The target is a bacterial CRM domain-containing protein, and the binder is a nanobody. The site spans two helices and the loops beside them, where acidic side chains lie among nonpolar ones and exposed backbone.

Target sequence: MAYELSPKQRKFLSGMAHSLSPVVQVGAAGLTESVFAAVSEALRRHELIKVKLPKVDSAAERHALYDTLIEGSEALRVALLGRVAVIYKPRGKDLPDKPRIQLP

Starting nanobody: EVQLVESGGGLVQPGRSLTLSCAASGFNVRYFAMGWYRQAPGKQRELVAAIDSEGINYADSVKGRFTISRDNAKNSIYLQMNSLRPEDTALYYCAILPFLPRDLGRTVKVTYWGQGTQVTVSS

The predicted pose of the binder on its target:
Amino acid sequence: MAYELSPKQRKFLSGMAHSLSPVVQVGAAGLTESVFAAVSEALRRHELIKVKLPKVDSAAERHALYDTLIEGSEALRVALLGRVAVIYKPRGKDLPDKPRIQLP
Amino acid sequence: EVQLVESGGGLVQPGRSLTLSCAASGFNVRYFAMGWYRQAPGKQRELVAAIDSEGINYADSVKGRFTISRDNAKNSIYLQMNSLRPEDTALYYCAILPFLPRDLGRTVKVTYWGQGTQVTVSS
């Protein structure tokens, strides 16, 4: 997926994400197939989620984890806030109790 | 910056052994699934061995002959290739994977590639 969010869209999603709690936590085993299954299901349900990354030694390593998460989940980048990765993947349809996020 | 640097390739006779090394920088190998891909002339790139913190998987074509390993202290992964055959001739790449695939034939998106090291098996 080559699509990127505009600065306005990213700011909008970051604002929405402020009050969210992480729904997936990446443990000491790192990024695993079960982590990506959980991330994919959470994205399908919520479109916009937070994923808690493991504590690592450098910003470069944290960005590599974020890059890997994005590639494996095919999500769009929103923000990386310390150990918290904010990612977005739009659904093709509304759910009965959770409509799609409308981007500006 | 993330870098992957492969070494250890060369020209060898059939039946001989080689050890490939992949030195990583900019990240700790312990947090990532990693693998060795190879691309023979005129063929698609294929994943032959992969490792993460929980396990190791091999392609059927190399099982029993190739061994992948990881040394967290040296921040490196290795591929020990025994009983080499002419069909193992390929450019070998180190890669970061999203996760350790159960089936190495499954296509996964590679996050980072190395530059490759050539292995040529010929009489």
């Amino acid at each position: 997926m080559a699509y990127e969010l505009s600065p306005k869209q990213r700011k909008f999603l970051s604002g929405m994400a402020h009050s969210l709690s992480p729904v997936v936590q990446v443990g000491a085993a790192g990024l695993t197939e079960s982590v990506f299954a959980a991330v994919s299901e959470a994205l399908r349900r919520h479109e916009l989620i937070k994923v808690k990354l493991p504590k690592v030694d450098s910003a470069a390593e944290r960005h590599a984890l974020y890059d890997t998460l994005i590639e494996g989940s095919e999500a769009l980048r929103v923000a990386l806030l310390g150990r918290v990765a904010v990612i977005y993947k739009p659904r093709g349809k509304d759910l009965p109790d959770k409509p799609r996020i409308q981007l500006p | 910056e993330v870098q992957l640097v492969e070494s250890g390739g060369g020209l060898v006779q059939p039946g001989r052994s080689l050890t490939l090394s992949c030195a990583a920088s900019g990240f700790n190998v312990r947090y990532f699934a990693m693998g060795w891909y190879r691309q023979a002339p005129g063929k698609q790139r294929e994943l032959v061995a992969a490792i993460d913190s929980e396990g190791i998987n091999y392609a059927d074509s190399v099982k029993g002959r190739f061994t992948i390993s990881r040394d967290n202290a040296k921040n490196s992964i290795y591929l020990q290739m025994n009983s080499l055959r002419p069909e193992d001739t390929a450019l070998y790449y180190c890669a970061i994977l999203p996760f350790l695939p159960r089936d190495l034939g499954r296509t996964v998106k590679v996050t980072y590639w190395g530059q490759g090291t050539q292995v040529t098996v010929s009489s």

Every structure and every change in binding described here is predicted, and none is measured. Each round makes one or more swaps in the best nanobody so far, called the reference. CDR1, CDR2 and CDR3 are its binding loops.

Round 1. What comes of changing leucine 100 to phenylalanine in CDR3?

Result: The variant comes out ahead in the prediction and becomes the reference. Leu100 only grazes target Glu33, and Phe100 has no lasting contact, so the ring's own contacts do not explain the gain. Elsewhere, binder Tyr31 gains packing against target Ala28 and Gly30 and a backbone hydrogen bond with Leu31, while binder Asn28, Pro98 and Phe99 lose some contact. The swap may shift how the loops sit.

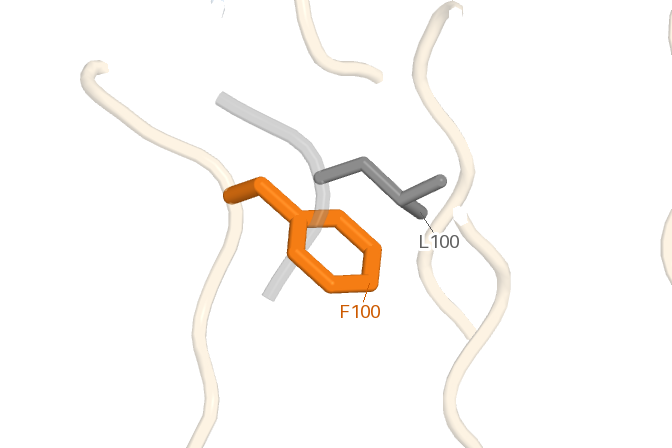
Leucine 100 to phenylalanine, with the old side chain gray and the new one orange; target residues, otherwise blue, are too distant to appear. The close-ups each come from a single predicted structure, whose polar contacts are dashed; the description keeps to bonds found in a majority of the models.

Round 2. How does phenylalanine 99 to arginine, next door in CDR3, fare?

Result: It scores far above the reference and replaces it. Phe99 rests against target Phe36. Arg99 keeps that contact, forms a salt bridge with target Glu33, and packs against target Gly72 while hydrogen bonding to its backbone. Binder Phe100 now also meets target Glu33, through packing and a backbone hydrogen bond. Arginine probably suits this spot because its long stem can pack while its positive tip reaches polar partners.

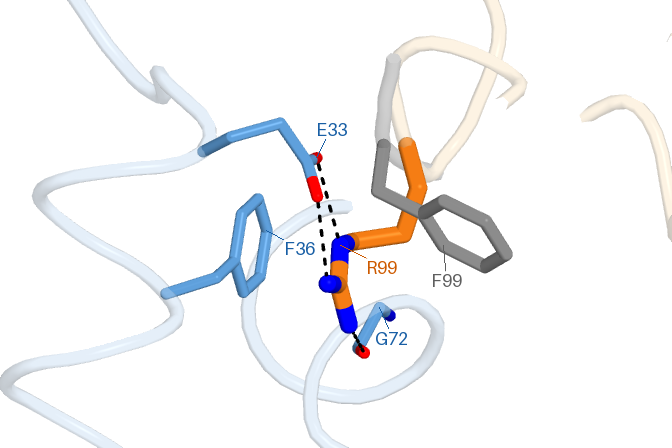
Phenylalanine 99 to arginine, with target Glu33, Phe36 and Gly72.

Round 3. What does glutamate 54 to aspartate do in CDR2?

Result: The two designs score about level, and the reference stays. Glu54 lies against target Thr32 and hydrogen bonds to Ser34, whereas the shorter Asp54 only brushes Thr32. Those contacts seem to add little.

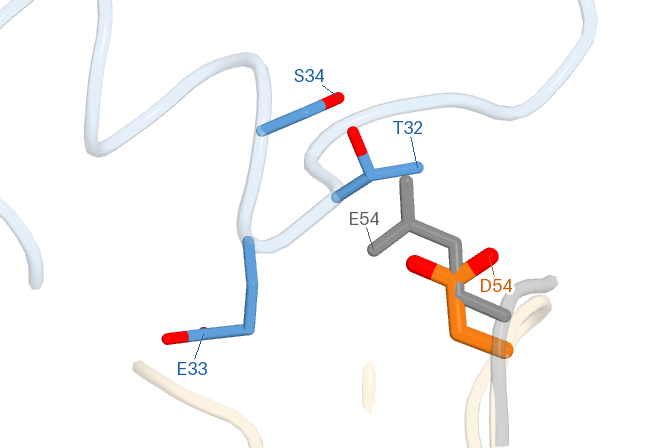
Glutamate 54 to aspartate, with target Thr32, Glu33 and Ser34.

Round 4. What if CDR1 takes both phenylalanine 27 to tyrosine and arginine 30 to lysine?

Result: The pair comes out behind in the prediction. Either ring at position 27 packs against target Glu61. Arg30 skims target Ala28, Ala29 and Gly30, and Lys30 skims just the alanines. Such small differences do not explain the loss or show which swap causes it.

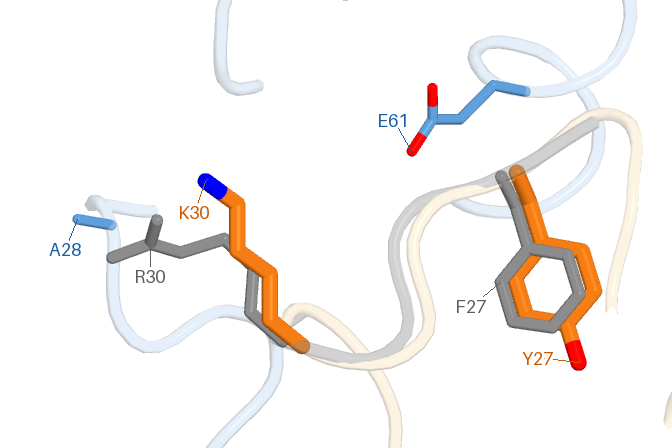
Phenylalanine 27 to tyrosine and arginine 30 to lysine, with target Ala28 and Glu61.

Round 5. Where does tyrosine 112 to proline, at the end of CDR3, leave the design?

Result: The prediction is about even, so the swap is not kept. Tyr112 packs against target Ala64 and hydrogen bonds to Asp67, while proline holds no stable contact. Those interactions appear dispensable.

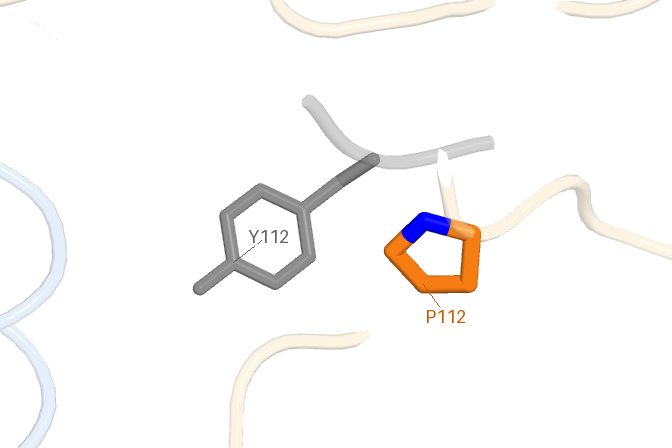
Tyrosine 112 to proline, with the old binder laid onto the new pose and no target residue near enough to draw.

Round 6. What happens with phenylalanine 27 to tyrosine alone?

Result: It scores below the reference, so this swap could account for the loss in round 4. The ring still meets target Glu61, and binder Lys109 even gains a salt bridge with target Glu71. The contacts leave the loss unexplained, though the added hydroxyl may lack a good partner.

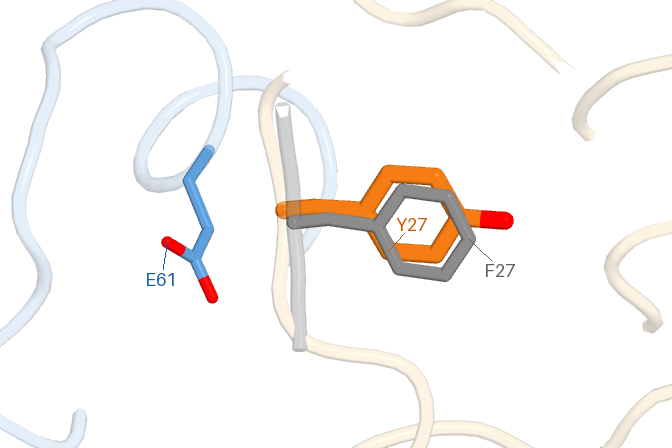
Phenylalanine 27 to tyrosine, beside target Glu61.

Round 7. How do tyrosine 31 to phenylalanine in CDR1 and arginine 99 to phenylalanine in CDR3 fare together?

Result: They come out far behind in the prediction. Phe31 keeps the contacts of Tyr31, including the backbone bond to target Leu31. Phe99 retains only target Phe36, giving up Glu33 and Gly72. Binder Phe100 also lets go of target Glu33, which now has the like charge of binder Glu54 nearby. Undoing round 2 is probably enough to explain the drop, and the effect of removing the Tyr31 hydroxyl remains unknown.

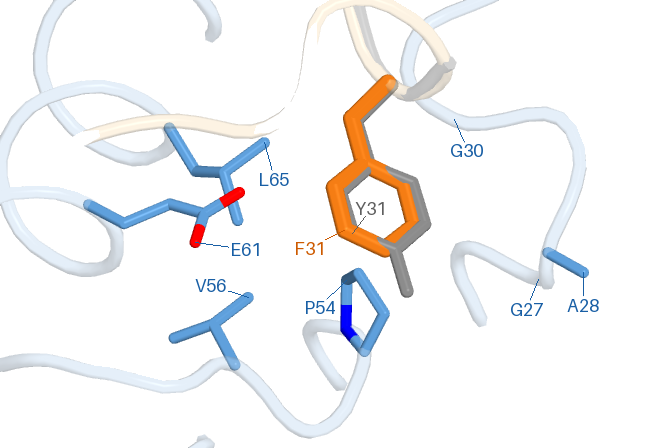
Tyrosine 31 to phenylalanine, among target residues including Ala28, Gly30, Pro54, Val56 and Glu61.

Round 8. What follows from asparagine 28 to aspartate in CDR1?

Result: This design scores below the reference. Asn28 packs against target Glu61 and hydrogen bonds to it through both side chain and backbone. Asp28 keeps only the backbone bond. The likely reason is that aspartate, though similar in shape, lacks the amide's hydrogen bond donor and brings a negative charge up to another.

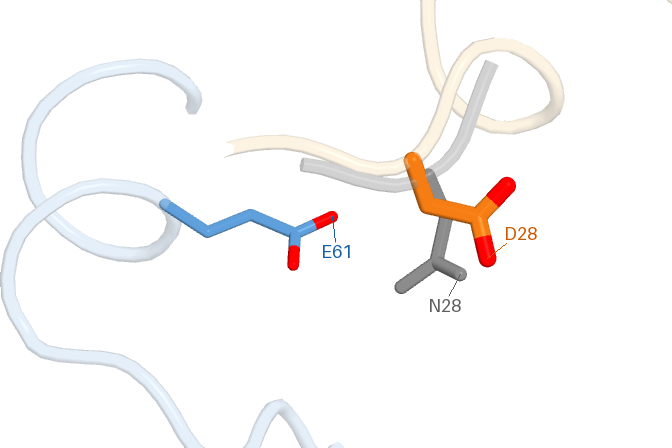
Asparagine 28 to aspartate, beside target Glu61.

Round 9. How does the design respond to phenylalanine 27 to lysine?

Result: It falls far behind in the prediction. Lys27 lies against target Ala64 instead of Glu61. A positive charge might seem a match for this acidic helix, but no salt bridge appears. The phenyl ring probably offers a broad surface for the glutamate's carbon chain that a flexible lysine cannot.

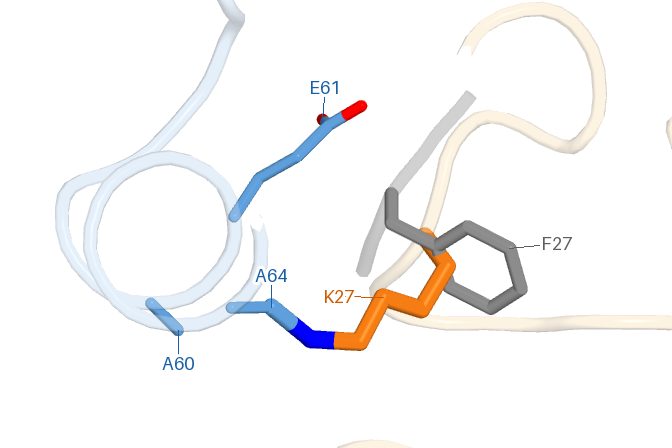
Phenylalanine 27 to lysine, with target Ala60, Glu61 and Ala64.

Round 10. What is the effect of phenylalanine 100 to alanine?

Result: Alanine scores below phenylalanine. The packing and backbone hydrogen bond with target Glu33 dwindle to a light touch, and new polar contacts from binder Glu54 and Lys109 do not make up the difference. Since alanine has the same backbone, the ring may help hold the loop where that bond can form.

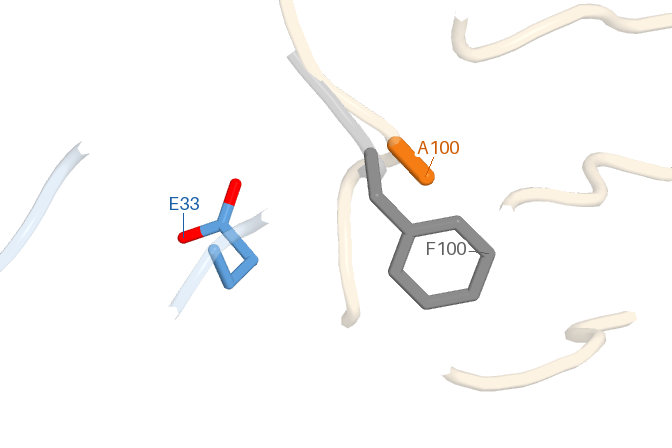
Phenylalanine 100 to alanine, beside target Glu33.

Round 11. What about phenylalanine 32 to serine in CDR1 with leucine 97 to tryptophan in CDR3?

Result: Together they score far below the reference. Phe32 covers target Ala64, Leu65 and Thr68, a patch that the small, polar serine hardly reaches. Trp97, like Leu97, only grazes target Thr68. Binder Phe27 loses its packing and Asn28 its hydrogen bonds with target Glu61, although new contacts form elsewhere. Lost nonpolar packing is a plausible cause, but the bulky tryptophan could also disturb the loops.

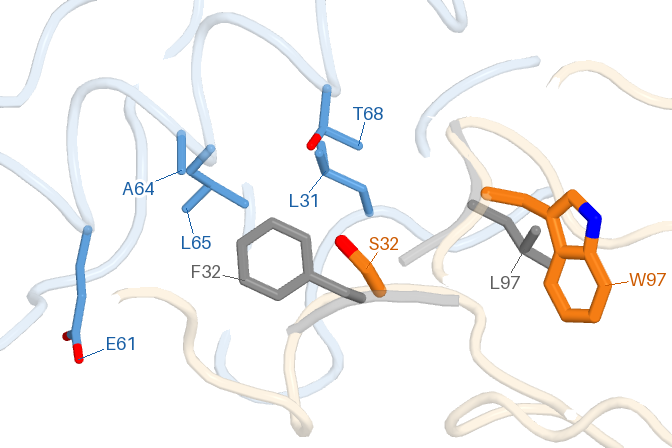
Phenylalanine 32 to serine and leucine 97 to tryptophan, with target Leu31, Glu61, Ala64, Leu65 and Thr68.

Round 12. What does isoleucine 96 to aspartate do at the start of CDR3?

Result: The variant comes out far behind, and the prediction cannot place it reliably on the target. Ile96 makes only glancing contact with target Thr68, too little to explain this. It may support the loop's shape in a way that a charged residue cannot.

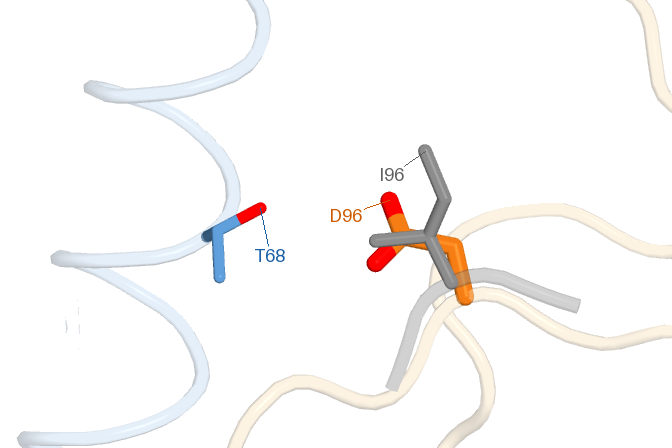
Isoleucine 96 to aspartate, with target Thr68.

Round 13. What happens when asparagine 28 to aspartate joins arginine 99 to phenylalanine?

Result: The combination scores far below the reference, with no trustworthy pose from which to read new contacts. In the reference, Asn28 bonds to target Glu61 and Arg99 to target Glu33. Each replacement is disfavored separately, as rounds 8 and 2 show, and together they probably loosen both ends of the interface.

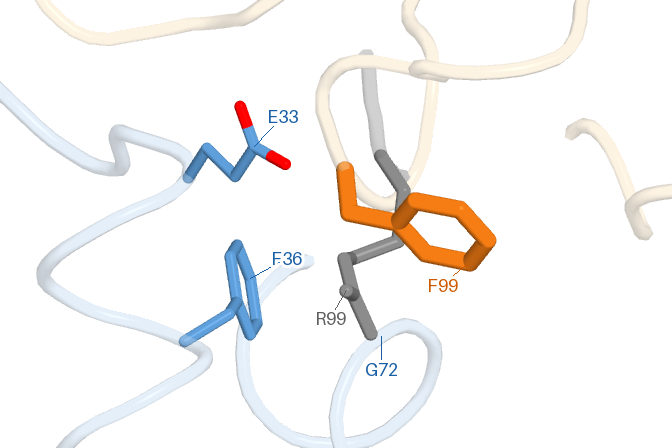
Arginine 99 to phenylalanine, with target Glu33, Phe36 and Gly72.

Round 14. How do glycine 105 to serine and threonine 111 to isoleucine, both in CDR3, fare?

Result: The pair comes out ahead in the prediction and becomes the reference. Position 105 has no persistent target contact before or after. Thr111 only brushes target Thr68 and Glu71, whereas Ile111 packs against both and against Asp67, which loses its hydrogen bond with binder Tyr112. The larger nonpolar side chain plausibly fills space along the helix, but serine might also steady the loop, so neither swap can take the credit alone.

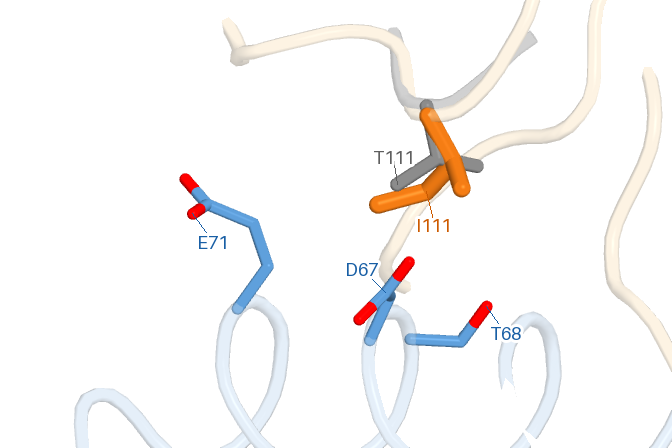
Threonine 111 to isoleucine, with target Asp67, Thr68 and Glu71.

Round 15. What if CDR1 takes phenylalanine 27 to lysine and tyrosine 31 to lysine?

Result: This variant lands far behind in the prediction. Position 27 trades packing against target Glu61 for a backbone hydrogen bond to Asp57. Lys31 still meets target Ala28 and Pro54 and bonds to the backbone of Lys55, but loses Gly30, Val56 and the bond with Leu31. Binder Asn28, Phe32 and Ser53 lose contacts too. Because Lys27 alone is very costly in round 9, the share due to Lys31 is unclear.

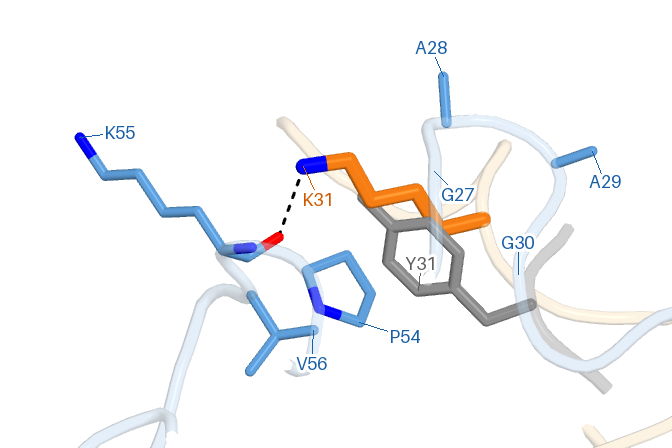
Tyrosine 31 to lysine, among target residues including Ala28, Gly30, Pro54, Lys55 and Val56.

Round 16. What comes of arginine 30 to isoleucine in CDR1?

Result: It scores far below the reference. Arg30 merely skims the target loop from Ala28 to Gly30, and Ile30 makes no lasting contact. However, binder Asn28 loses its packing and side-chain hydrogen bond with target Glu61, which suggests an indirect effect on the shape of CDR1. Losing a positive charge near an acidic site may also matter.

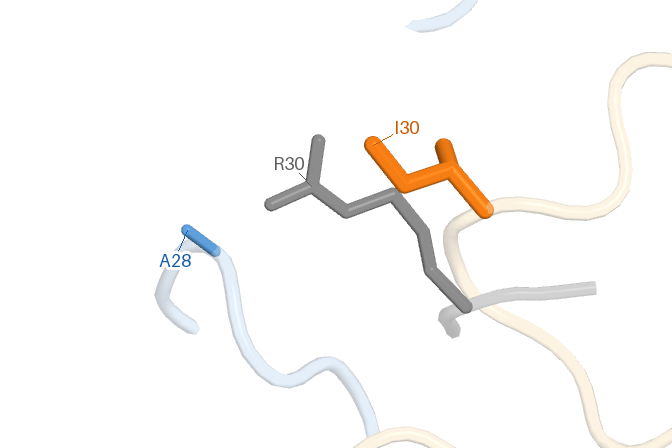
Arginine 30 to isoleucine, beside target Ala28.

Round 17. Where does arginine 99 to tyrosine leave the design?

Result: Tyrosine comes out far behind in the prediction. Like phenylalanine, it packs against target Phe36 but does not engage Glu33 or Gly72. Binder Glu54 and Phe100 lose hydrogen bonds, and Glu54 sits near the like charge of target Glu33. Binder Arg102 picks up a salt bridge with that glutamate without rescuing the design, so the placement of the arginine seems to matter as well as its charge.

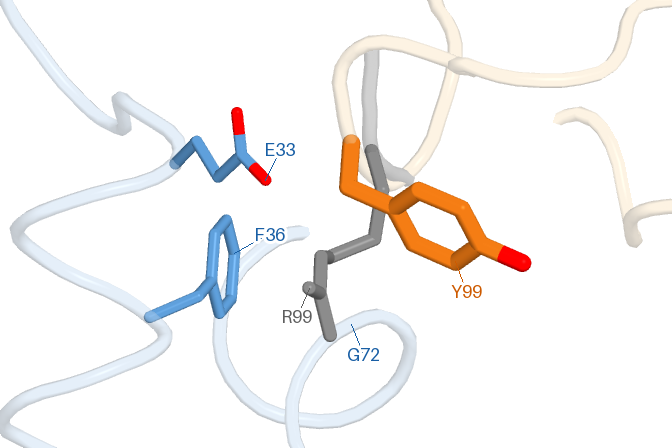
Arginine 99 to tyrosine, with target Glu33, Phe36 and Gly72.

The best design overall is the reference from round 14, which scores far above the start and has a confidently predicted interface. It carries phenylalanine 99 to arginine, leucine 100 to phenylalanine, glycine 105 to serine and threonine 111 to isoleucine.

Final nanobody: EVQLVESGGGLVQPGRSLTLSCAASGFNVRYFAMGWYRQAPGKQRELVAAIDSEGINYADSVKGRFTISRDNAKNSIYLQMNSLRPEDTALYYCAILPRFPRDLSRTVKVIYWGQGTQVTVSS

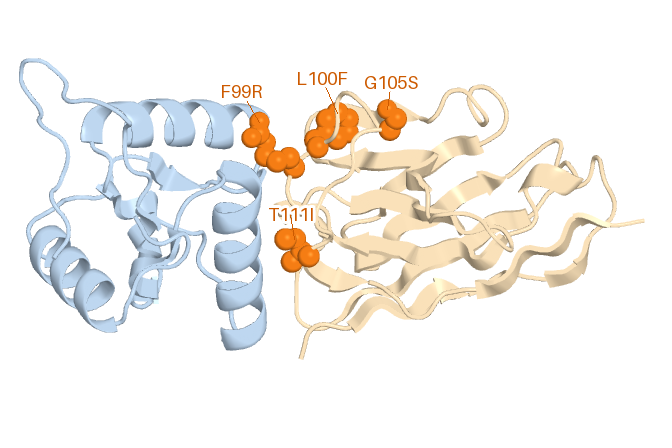
The whole final complex, with the target pale blue, the binder pale orange and the side chains that differ from the start as orange spheres.

In CDR3, the predictions favor arginine at 99, where it reaches target Glu33, Phe36 and Gly72 at once, and phenylalanine over leucine or alanine at 100. They also favor Ile111 against the target helix together with Ser105, tested only as a pair. In CDR1, they favor a plain phenyl ring at 27 and a neutral amide at 28, both facing target Glu61. Binder Tyr31 and Phe32 supply broad aromatic packing, though neither is changed alone. Binder positions 54 and 112 tolerate the swaps tried.

The predictions argue against phenylalanine or tyrosine at binder position 99, lysine or tyrosine at 27, aspartate at 28 or 96, and isoleucine at 30. On this acidic site they favor a positive charge that reaches a specific partner, intact nonpolar packing, and keeping residues such as binder Arg30 and Ile96, which hardly meet the target but may hold the loops in place.